Antibody Fv variants against a bacterial DUF427 domain-containing protein

The target, a DUF427 domain-containing protein from bacteria: MSKPRLQPGPDHPITITPTGGRVTVTAGGTVVADTANALTLQEASYPPVQYIPLADVDRSLLTRSDKQTYCPYKGDAGYYSLPGAADAVWEYTDPYDAVAGIRGHVAFYPDKVELRIADRTAAG

The starting Fv, numbered sequentially along each chain: VH: QVQLVQSGAEVKKPGASVKVSCKASGYTSTSYIINWMRQAPGQGLEWMGWIKRYNGNTKYADKFQGRVTFTLDTSISTAYMELSRLRSDDTAVYYCARLVVPPDYWKMYWGQGTLVTVSS VL: DVVMTQSPLSLPVTLGQPASISCRSSQSVTEGDVDKHLHWYLQKPGQSPQLLIYKGSNRASGVPDRFSGSGSGTDFTLKISRVEAEDVGVYYCMQDLHLPYTFGQGTKLEIK

Predicted starting complex, target first:
């Protein structure tokens, strides 16, 4: 009935930190996002994920999807499609408290977009 | 599609070192982890450790600690595994594999394997 | 190290019949009741391993629905509802909760 919920901890750590550099996302040569305000989510031993403020995404390229998934650590995820890339973008619209920092941010499938993180400058 | 291409087979003597390369193609992101595994002839799979592509951090299985080193050359999208002080029981096929973890599925890309034969 | 024990180690099956492979871990590989760090790989003859089932029960992309996984904690099962000729190979369970990551010994599936 109810969805099971877990808290991050020593056996499954989750951290969210400012990425600190410019992050650009392109799909099919079109710039989808360009931000200096991305967050890096590090979870357990998994590859880090860039979470980009939705305000820094070209929303004209986003189409809402009916797809939903659930993470016991983060909550329910909703999805958007990009032109030529179905369900390529996910968002935890109401993230659990332990990962509240990713609210209002989206992430991108690494095999459906090109995501580049520029080298950090002296200021960030 | 992402593809991992490993260096060719090698024959080594006991006491030598071997360095296996693993080159990624069709992909520009640096946000993934390379795992290294091996499989002795007729045996099962054994995890050797990983290297995080984005920061170079490594973890080695205790069995290989002190003998194995993982490195990166990001300019040519290549990871390396070097195993030193080789013994005959190091004869195996060595694999690199990359993990990608979106919310709705896991995807692991494996190299084709590199046979390393250690014989006197 | 977490020991992963598969049963059986050799599994001859008649084409079209079901098959079942058990994997038992020496420690729980499930965080809480839900986050299962148990994965199944198939290594077909002459090939690299390929992911079949992740997180206990989820089929990897392109895996037919005749494959299913179940279990939690220390006991997991891979089932094939109707074995086909392409299913021949060695099946491995693998855990990635506890370092070092470990594999089962493998189950060789053969057509009788």
């Amino acid at each position: 009935m109810s969805k099971p919920r877990l808290q991050p901890g020593p056996d499954h750590p989750i951290t969210i930190t400012p990425t600190g550099g410019r992050v650009t996302v392109t799909a099919g040569g079109t710039v989808v996002a360009d931000t200096a305000n991305a967050l890096t989510l590090q979870e357990a031993s998994y590859p880090p994920v860039q979470y980009i403020p939705l305000a820094d995404v070209d929303r004209s390229l986003l189409t809402r999807s009916d797809k939903q998934t659930y993470c016991p650590y983060k909550g329910d995820a909703g999805y958007y499609s990009l032109p030529g890339a179905a369900d390529a973008v996910w968002e935890y619209t109401d993230p659990y408290d332990a990962v509240a920092g990713i609210r209002g941010h989206v992430a991108f499938y690494p095999d459906k977009v090109e995501l580049r993180i520029a080298d950090r400058t002296a200021a960030g | 599609q992402v593809q991992l291409v490993q260096s060719g087979a090698e024959v080594k003597k006991p006491g030598a070192s071997v360095k296996v390369s693993c080159k990624a193609s069709g992909y520009t992101s640096t946000s993934y982890i390379i795992n290294w595994m091996r499989q002795a002839p007729g045996q099962g799979l054994e995890w050797m450790g990983w290297i995080k592509r984005y920061n170079g951090n490594t973890k080695y299985a205790d069995k290989f600690q002190g003998r194995v080193t993982f490195t990166l050359d990001t300019s040519i999208s290549t990871a390396y595994m070097e195993l030193s002080r080789l013994r005959s029981d190091d004869t195996a096929v060595y694999y690199c594999a990359r993990l990608v973890v979106p919310p709705d599925y896991w995807k692991m890309y494996w190299g084709q394997g590199t046979l390393v034969t250690v014989s006197s | 190290d977490v020991v992963m024990t598969q049963s059986p180690l050799s599994l001859p099956v008649t084409l079209g019949q079901p098959a079942s492979i058990s994997c038992r871990s020496s420690q729980s590989v499930t965080e809480g009741d839900v986050d299962k760090h148990l994965h199944w790989y198939l290594q077909k003859p002459g090939q690299s391993p390929q992911l079949l089932i992740y997180k206990g029960s989820n089929r990897a992309s392109g895996v037919p629905d005749r494959f299913s996984g179940s279990g939690s904690g220390t006991d997991f099962t891979l089932k094939i509802s109707r074995v086909e000729a392409e299913d021949v190979g060695v099946y491995y369970c693998m855990q990635d909760l506890h370092l070092p990551y470990t594999f089962g010994q493998g189950t060789k599936l053969e057509i009788k």

All structures and outcomes here are computed predictions, and no binding has been measured.

1. What does light-chain E31I do to the starting design? The modelled interaction gets much stronger, and this mutant becomes the template, the design that receives further mutations. In CDR-L1, the glutamate lies against target D11 and H12 and hydrogen-bonds to H12 and Y73. Isoleucine gives up those bonds, stays beside D11 and reaches target L6. Adding a hydrophobic contact while removing a negative charge next to an aspartate probably outweighs the lost bonds.

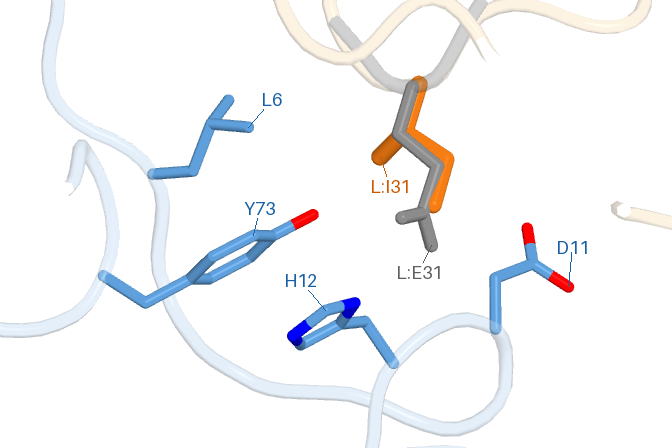
Light-chain E31I, with the old side chain in gray, the new one in orange, and target L6, D11, H12 and Y73 in blue. Each close-up shows one of several predicted models, with close polar atoms joined by dashes; the text follows the consensus of the predictions, so the two can differ.

2. How do heavy-chain S31Y and Y105S fare together? Predicted binding is about the same, so the template stays. In CDR-H1, tyrosine replaces a serine that only grazes target P47 and P48, and it meets P48, Q50 and I117. In CDR-H3, position 105 loses its contact with target Y109, while heavy-chain Y109 gains one with target D111. Gains and losses may cancel.

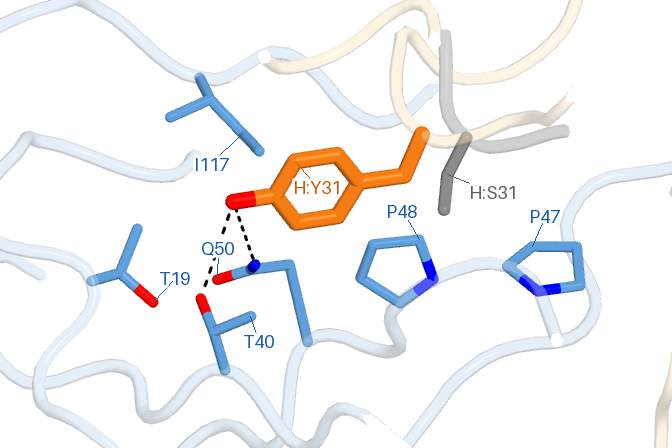
Heavy-chain S31Y near target P47, P48, Q50 and I117.

3. What follows from light-chain D35G? The modelled interaction weakens, and the template keeps its aspartate. This CDR-L1 side chain rests against target Y73 and hydrogen-bonds to it, whereas glycine merely brushes target L6. Light-chain I31 picks up target H12, but light-chain K55 loses its hydrogen bond to target Y46. The aspartate seems to anchor the loop in a way that flexible glycine cannot.

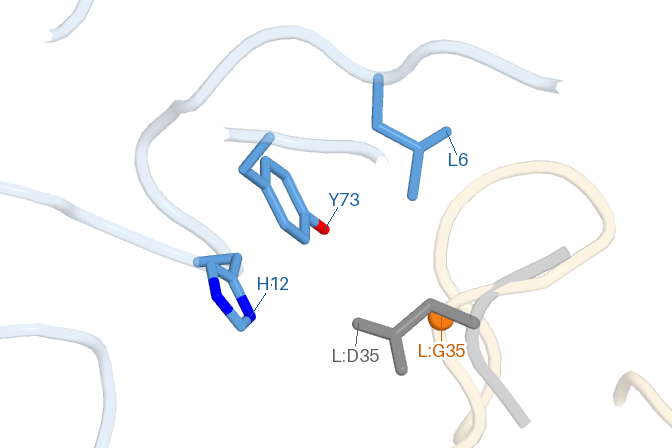
Light-chain D35G with target L6, H12 and Y73.

4. Does heavy-chain I33H alter predicted binding? Not appreciably, and the mutation is set aside. Like the isoleucine, histidine at this CDR-H1 position sits against target Y46 and P47, and it adds a hydrogen bond to the backbone of target S45. That bond may only repay the cost of taking a polar ring out of water.

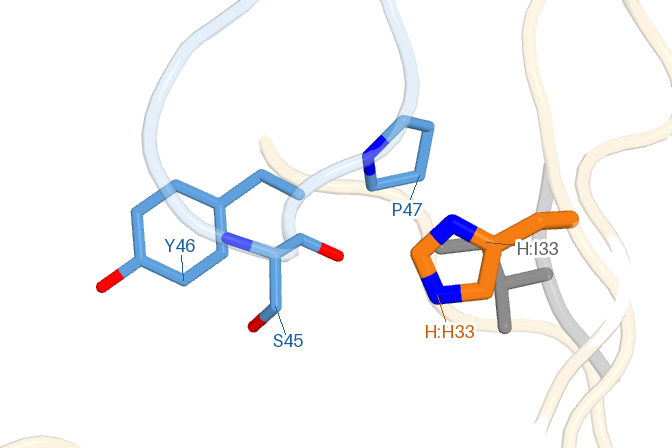
Heavy-chain I33H beside target S45, Y46 and P47.

5. What happens when heavy-chain Y27Q is paired with light-chain V34F? The pair weakens the modelled interaction, and neither is kept. Glutamine in CDR-H1 loses the tyrosine's contact with target D111 and finds no lasting replacement. In CDR-L1, phenylalanine retains target P4 but trades L6 for P72. Either the missing tyrosine or a poorer fit of the bulky phenylalanine could be responsible.

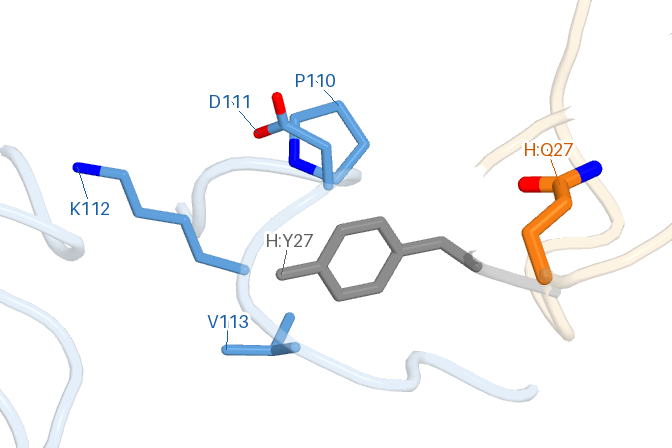
Heavy-chain Y27Q with target P110, D111, K112 and V113.

6. How does a mutant with heavy-chain Y54F and light-chain G32F compare with the template? Its modelled interaction is weaker, so it is dropped. The CDR-H2 ring still meets target P48 and adds T40, while the new CDR-L1 ring settles against target L6, which glycine hardly reaches. These added contacts do not explain the decline, and the two mutations' effects cannot be separated.

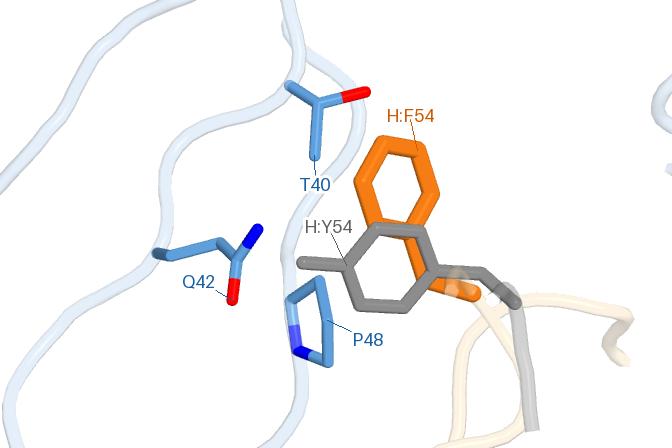
Heavy-chain Y54F near target T40, Q42 and P48, with the old binder laid onto the new pose.

7. What is the effect of heavy-chain Y27N? The modelled interaction holds level, leaving the template as it is. Asparagine exchanges the tyrosine's contact with target D111 for hydrogen bonds to the backbone of target P110 and V113, and heavy-chain Y105 gains a hydrogen bond to D111. An aromatic ring appears dispensable here, at least when polar contacts take its place.

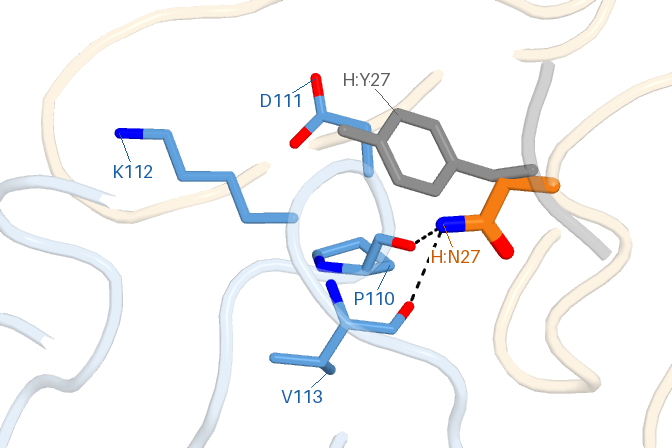
Heavy-chain Y27N alongside target P110, D111, K112 and V113.

8. Where does heavy-chain D104W leave predicted binding? Roughly where it stands in the template, which retains aspartate. That CDR-H3 residue forms a salt bridge with target K67 and a hydrogen bond with target Y109. Tryptophan instead lies against target Y70, C71 and P72. Heavy-chain V2 and Y109 also reach target D111, and heavy-chain Y54 reaches target P47. The new packing plausibly offsets the lost polar bonds.

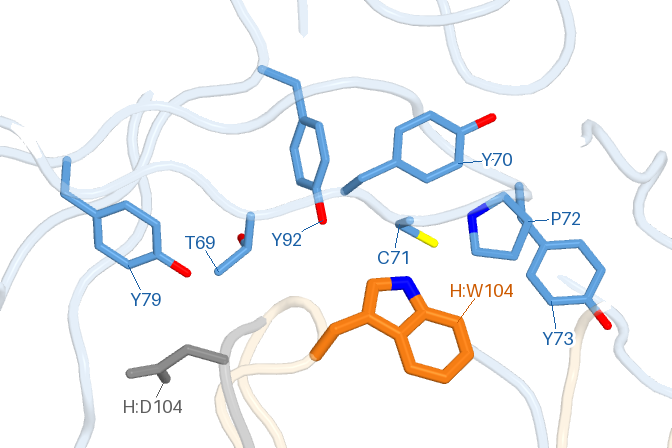
Heavy-chain D104W among target T69, Y70, C71, P72 and Y73.

9. What comes of combining heavy-chain S31Y and L99Y? Little changes in modelled strength, and neither mutation carries forward. Both original side chains make only glancing contacts. The CDR-H1 tyrosine now touches target I117, the CDR-H3 tyrosine leans on target P47, and heavy-chain Y109 meets target D111. The contacts do not show why this extra packing brings no benefit.

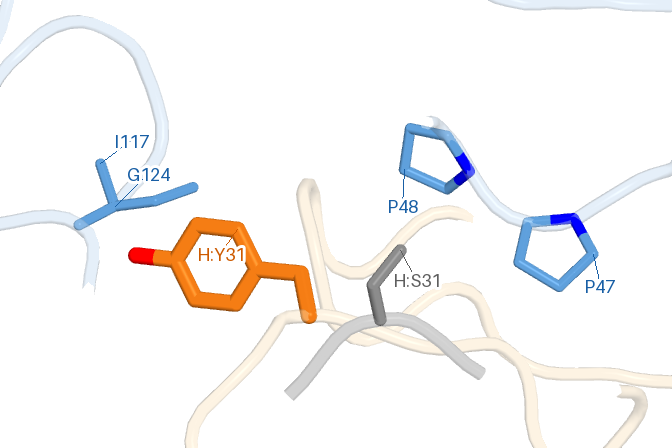
Heavy-chain S31Y with target P47, P48, I117 and G124.

10. How does the template respond to heavy-chain D104F with light-chain L97N? The modelled interaction gets weaker, and both are discarded. Phenylalanine swaps the bonds to target K67 and Y109 for contact with T69 and Y70, while asparagine in CDR-L3 loses the leucine's contact with target D11. Light-chain I31 also leaves D11 and heavy-chain I33 leaves target Y46, although heavy-chain V2, Y54 and P103 gain contacts. Since tryptophan is tolerated at heavy-chain 104, light-chain L97N is a reasonable suspect, but it is not tested alone.

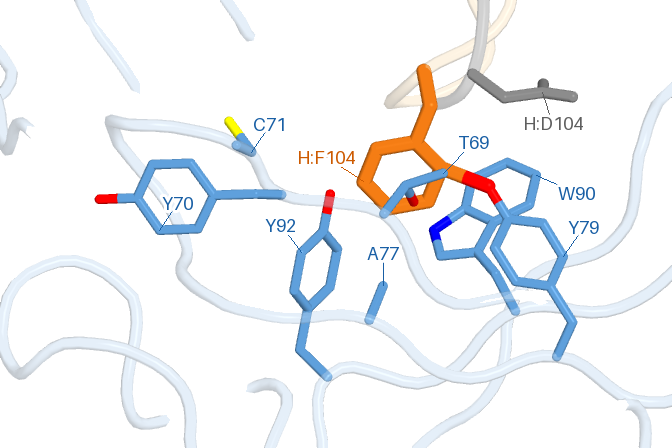
Heavy-chain D104F near target T69, Y70, Y79, W90 and Y92.

11. What does heavy-chain P103Q bring? No clear shift in predicted binding, so proline remains. This CDR-H3 proline rests on target Y79 and W90. Glutamine hydrogen-bonds to both and to target Y92, and touches target Y109. Its heavy-chain neighbours P102 and Y105 gain contacts, but heavy-chain D104 loses its packing against target K67 and Y109. The loop seems to redistribute its contacts without a net gain.

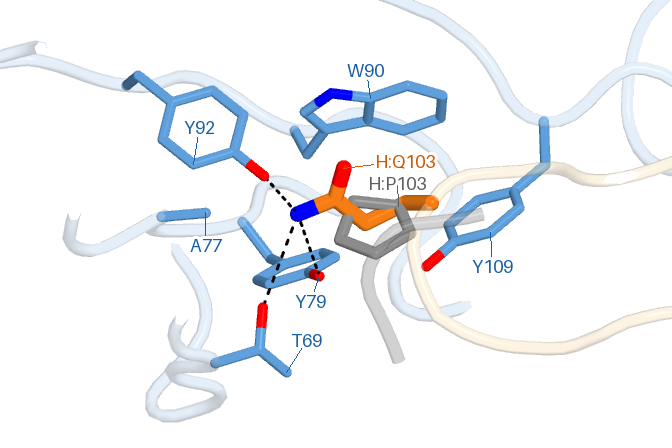
Heavy-chain P103Q among target Y79, W90, Y92 and Y109.

12. How does heavy-chain I33M fare? A far stronger modelled interaction makes this mutant the new template. Methionine keeps target Y46 and P47 and extends to S45. In CDR-H2, heavy-chain K52 now hydrogen-bonds to the backbone of target A44 and Y46 and takes over target P48 from heavy-chain Y54. Histidine also reaches S45, without benefit, so the advantage probably lies in a flexible, nonpolar side chain that fits this target loop and lets the lysine engage.

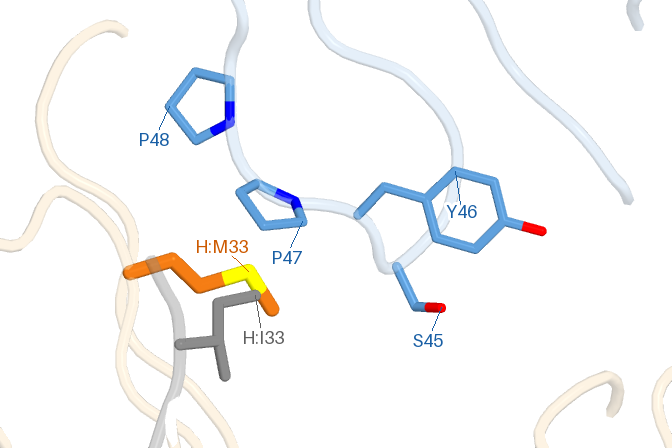
Heavy-chain I33M beside target S45, Y46, P47 and P48.

13. What do heavy-chain T28R and N55H do together? They strengthen the modelled interaction, and both enter the template. In CDR-H1, arginine turns threonine's hydrogen bond with target E114 into a salt bridge and stretches along target K112 and V113. In CDR-H2, position 55 moves from target Q42 to a hydrogen bond with T17. Heavy-chain S29 also gains a bond to the backbone of target P110 and contact with P110 and L115. Charge pairing may well help, but the credit belongs to the two mutations jointly.

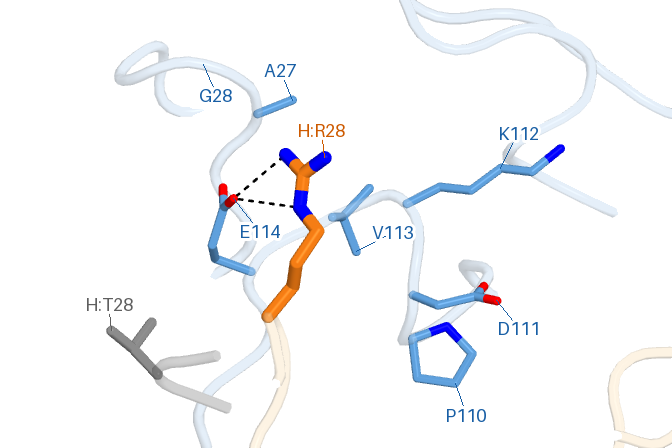
Heavy-chain T28R near target K112, V113 and E114, with the old binder laid onto the new pose.

14. Does heavy-chain T30M shift the modelled interaction? It stays about as strong, and the template keeps threonine. That CDR-H1 residue makes a backbone-to-backbone hydrogen bond with target L115 and another hydrogen bond with R116, whereas methionine only skims both. Light-chain K55 also loses its bond to target Y46. The contacts leave it unclear why these losses cost so little.

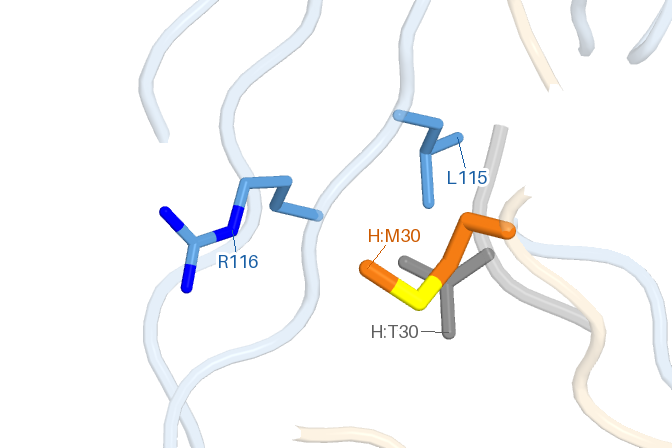
Heavy-chain T30M with target L115 and R116.

15. What results from heavy-chain K107R? Predicted binding is essentially unchanged, and lysine stays. Either side chain at this CDR-H3 position forms a salt bridge with target D111, which suggests that the site accepts a positive charge in either shape.

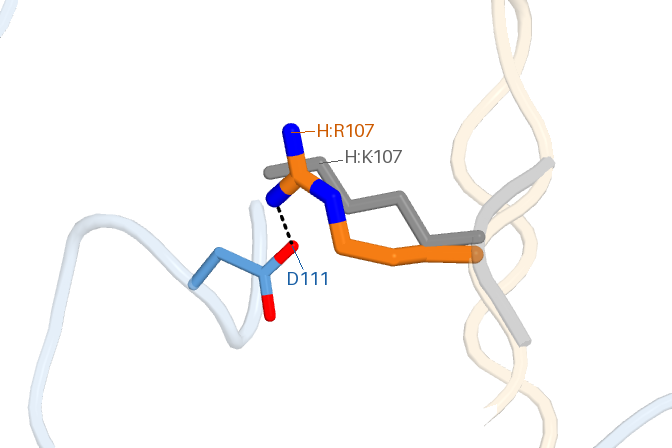
Heavy-chain K107R next to target D111.

16. How does light-chain G32E compare with the template? The two are about even in modelled strength, so glycine is retained. Glutamate makes fuller contact with target L6, and light-chain V34 gains target P72. A charged side chain probably has little to offer a leucine, though the mutant carrying phenylalanine here shows no advantage either.

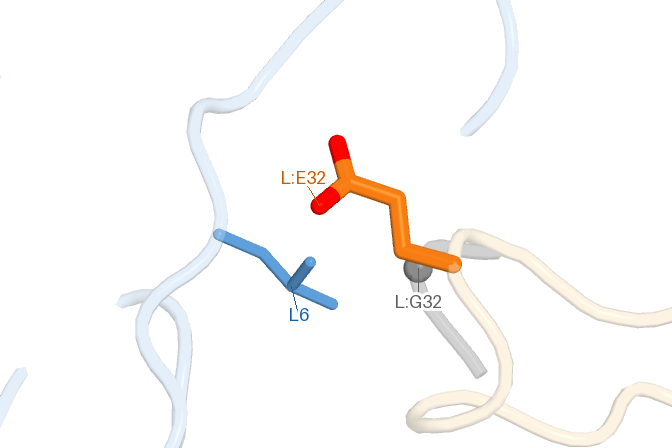
Light-chain G32E next to target L6.

The best design overall is mutant 13, which carries light-chain E31I and heavy-chain T28R, I33M and N55H. Its interface is confidently predicted, and its modelled interaction is far stronger than that of the starting Fv.

Its sequence: VH: QVQLVQSGAEVKKPGASVKVSCKASGYRSTSYMINWMRQAPGQGLEWMGWIKRYHGNTKYADKFQGRVTFTLDTSISTAYMELSRLRSDDTAVYYCARLVVPPDYWKMYWGQGTLVTVSS VL: DVVMTQSPLSLPVTLGQPASISCRSSQSVTIGDVDKHLHWYLQKPGQSPQLLIYKGSNRASGVPDRFSGSGSGTDFTLKISRVEAEDVGVYYCMQDLHLPYTFGQGTKLEIK

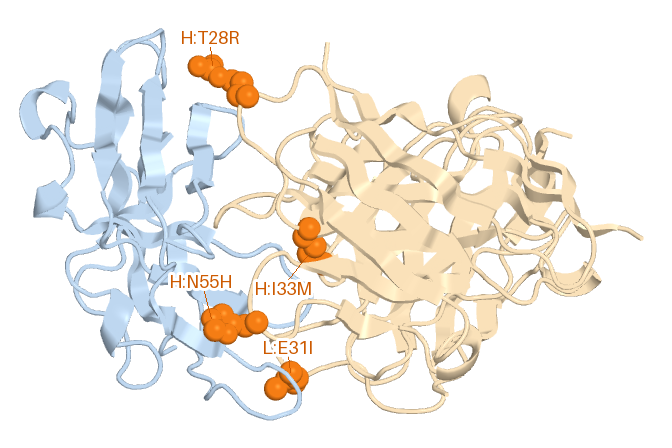
The whole final complex, with the target in pale blue, the binder in pale orange and the side chains that differ from the start as orange spheres.

Against this target, the predictions most clearly favor two nonpolar side chains: isoleucine at light-chain 31, beside target L6 and D11, and methionine at heavy-chain 33, against target Y46 and P47, with heavy-chain K52 bonding to the nearby target backbone. They also favor, as a pair, a positive heavy-chain R28 facing target E114 and a hydrogen-bonding heavy-chain H55 facing target T17. Light-chain 35 is best left as an aspartate bonded to target Y73. In CDR-H3, heavy-chain P102 and P103 cover target W90 and Y109, and heavy-chain D104 and K107 pair with target K67 and D111, although glutamine at 103, tryptophan at 104 or arginine at 107 serves about equally well.

The predictions disfavor glutamate at light-chain 31 and glycine at light-chain 35. They also disfavor the heavy-chain and light-chain pairings Y27Q with V34F, Y54F with G32F, and D104F with L97N, where individual blame is unresolved. Extra bulk or hydrogen bonds alone are a poor guide, since several mutants add them with no gain in predicted binding.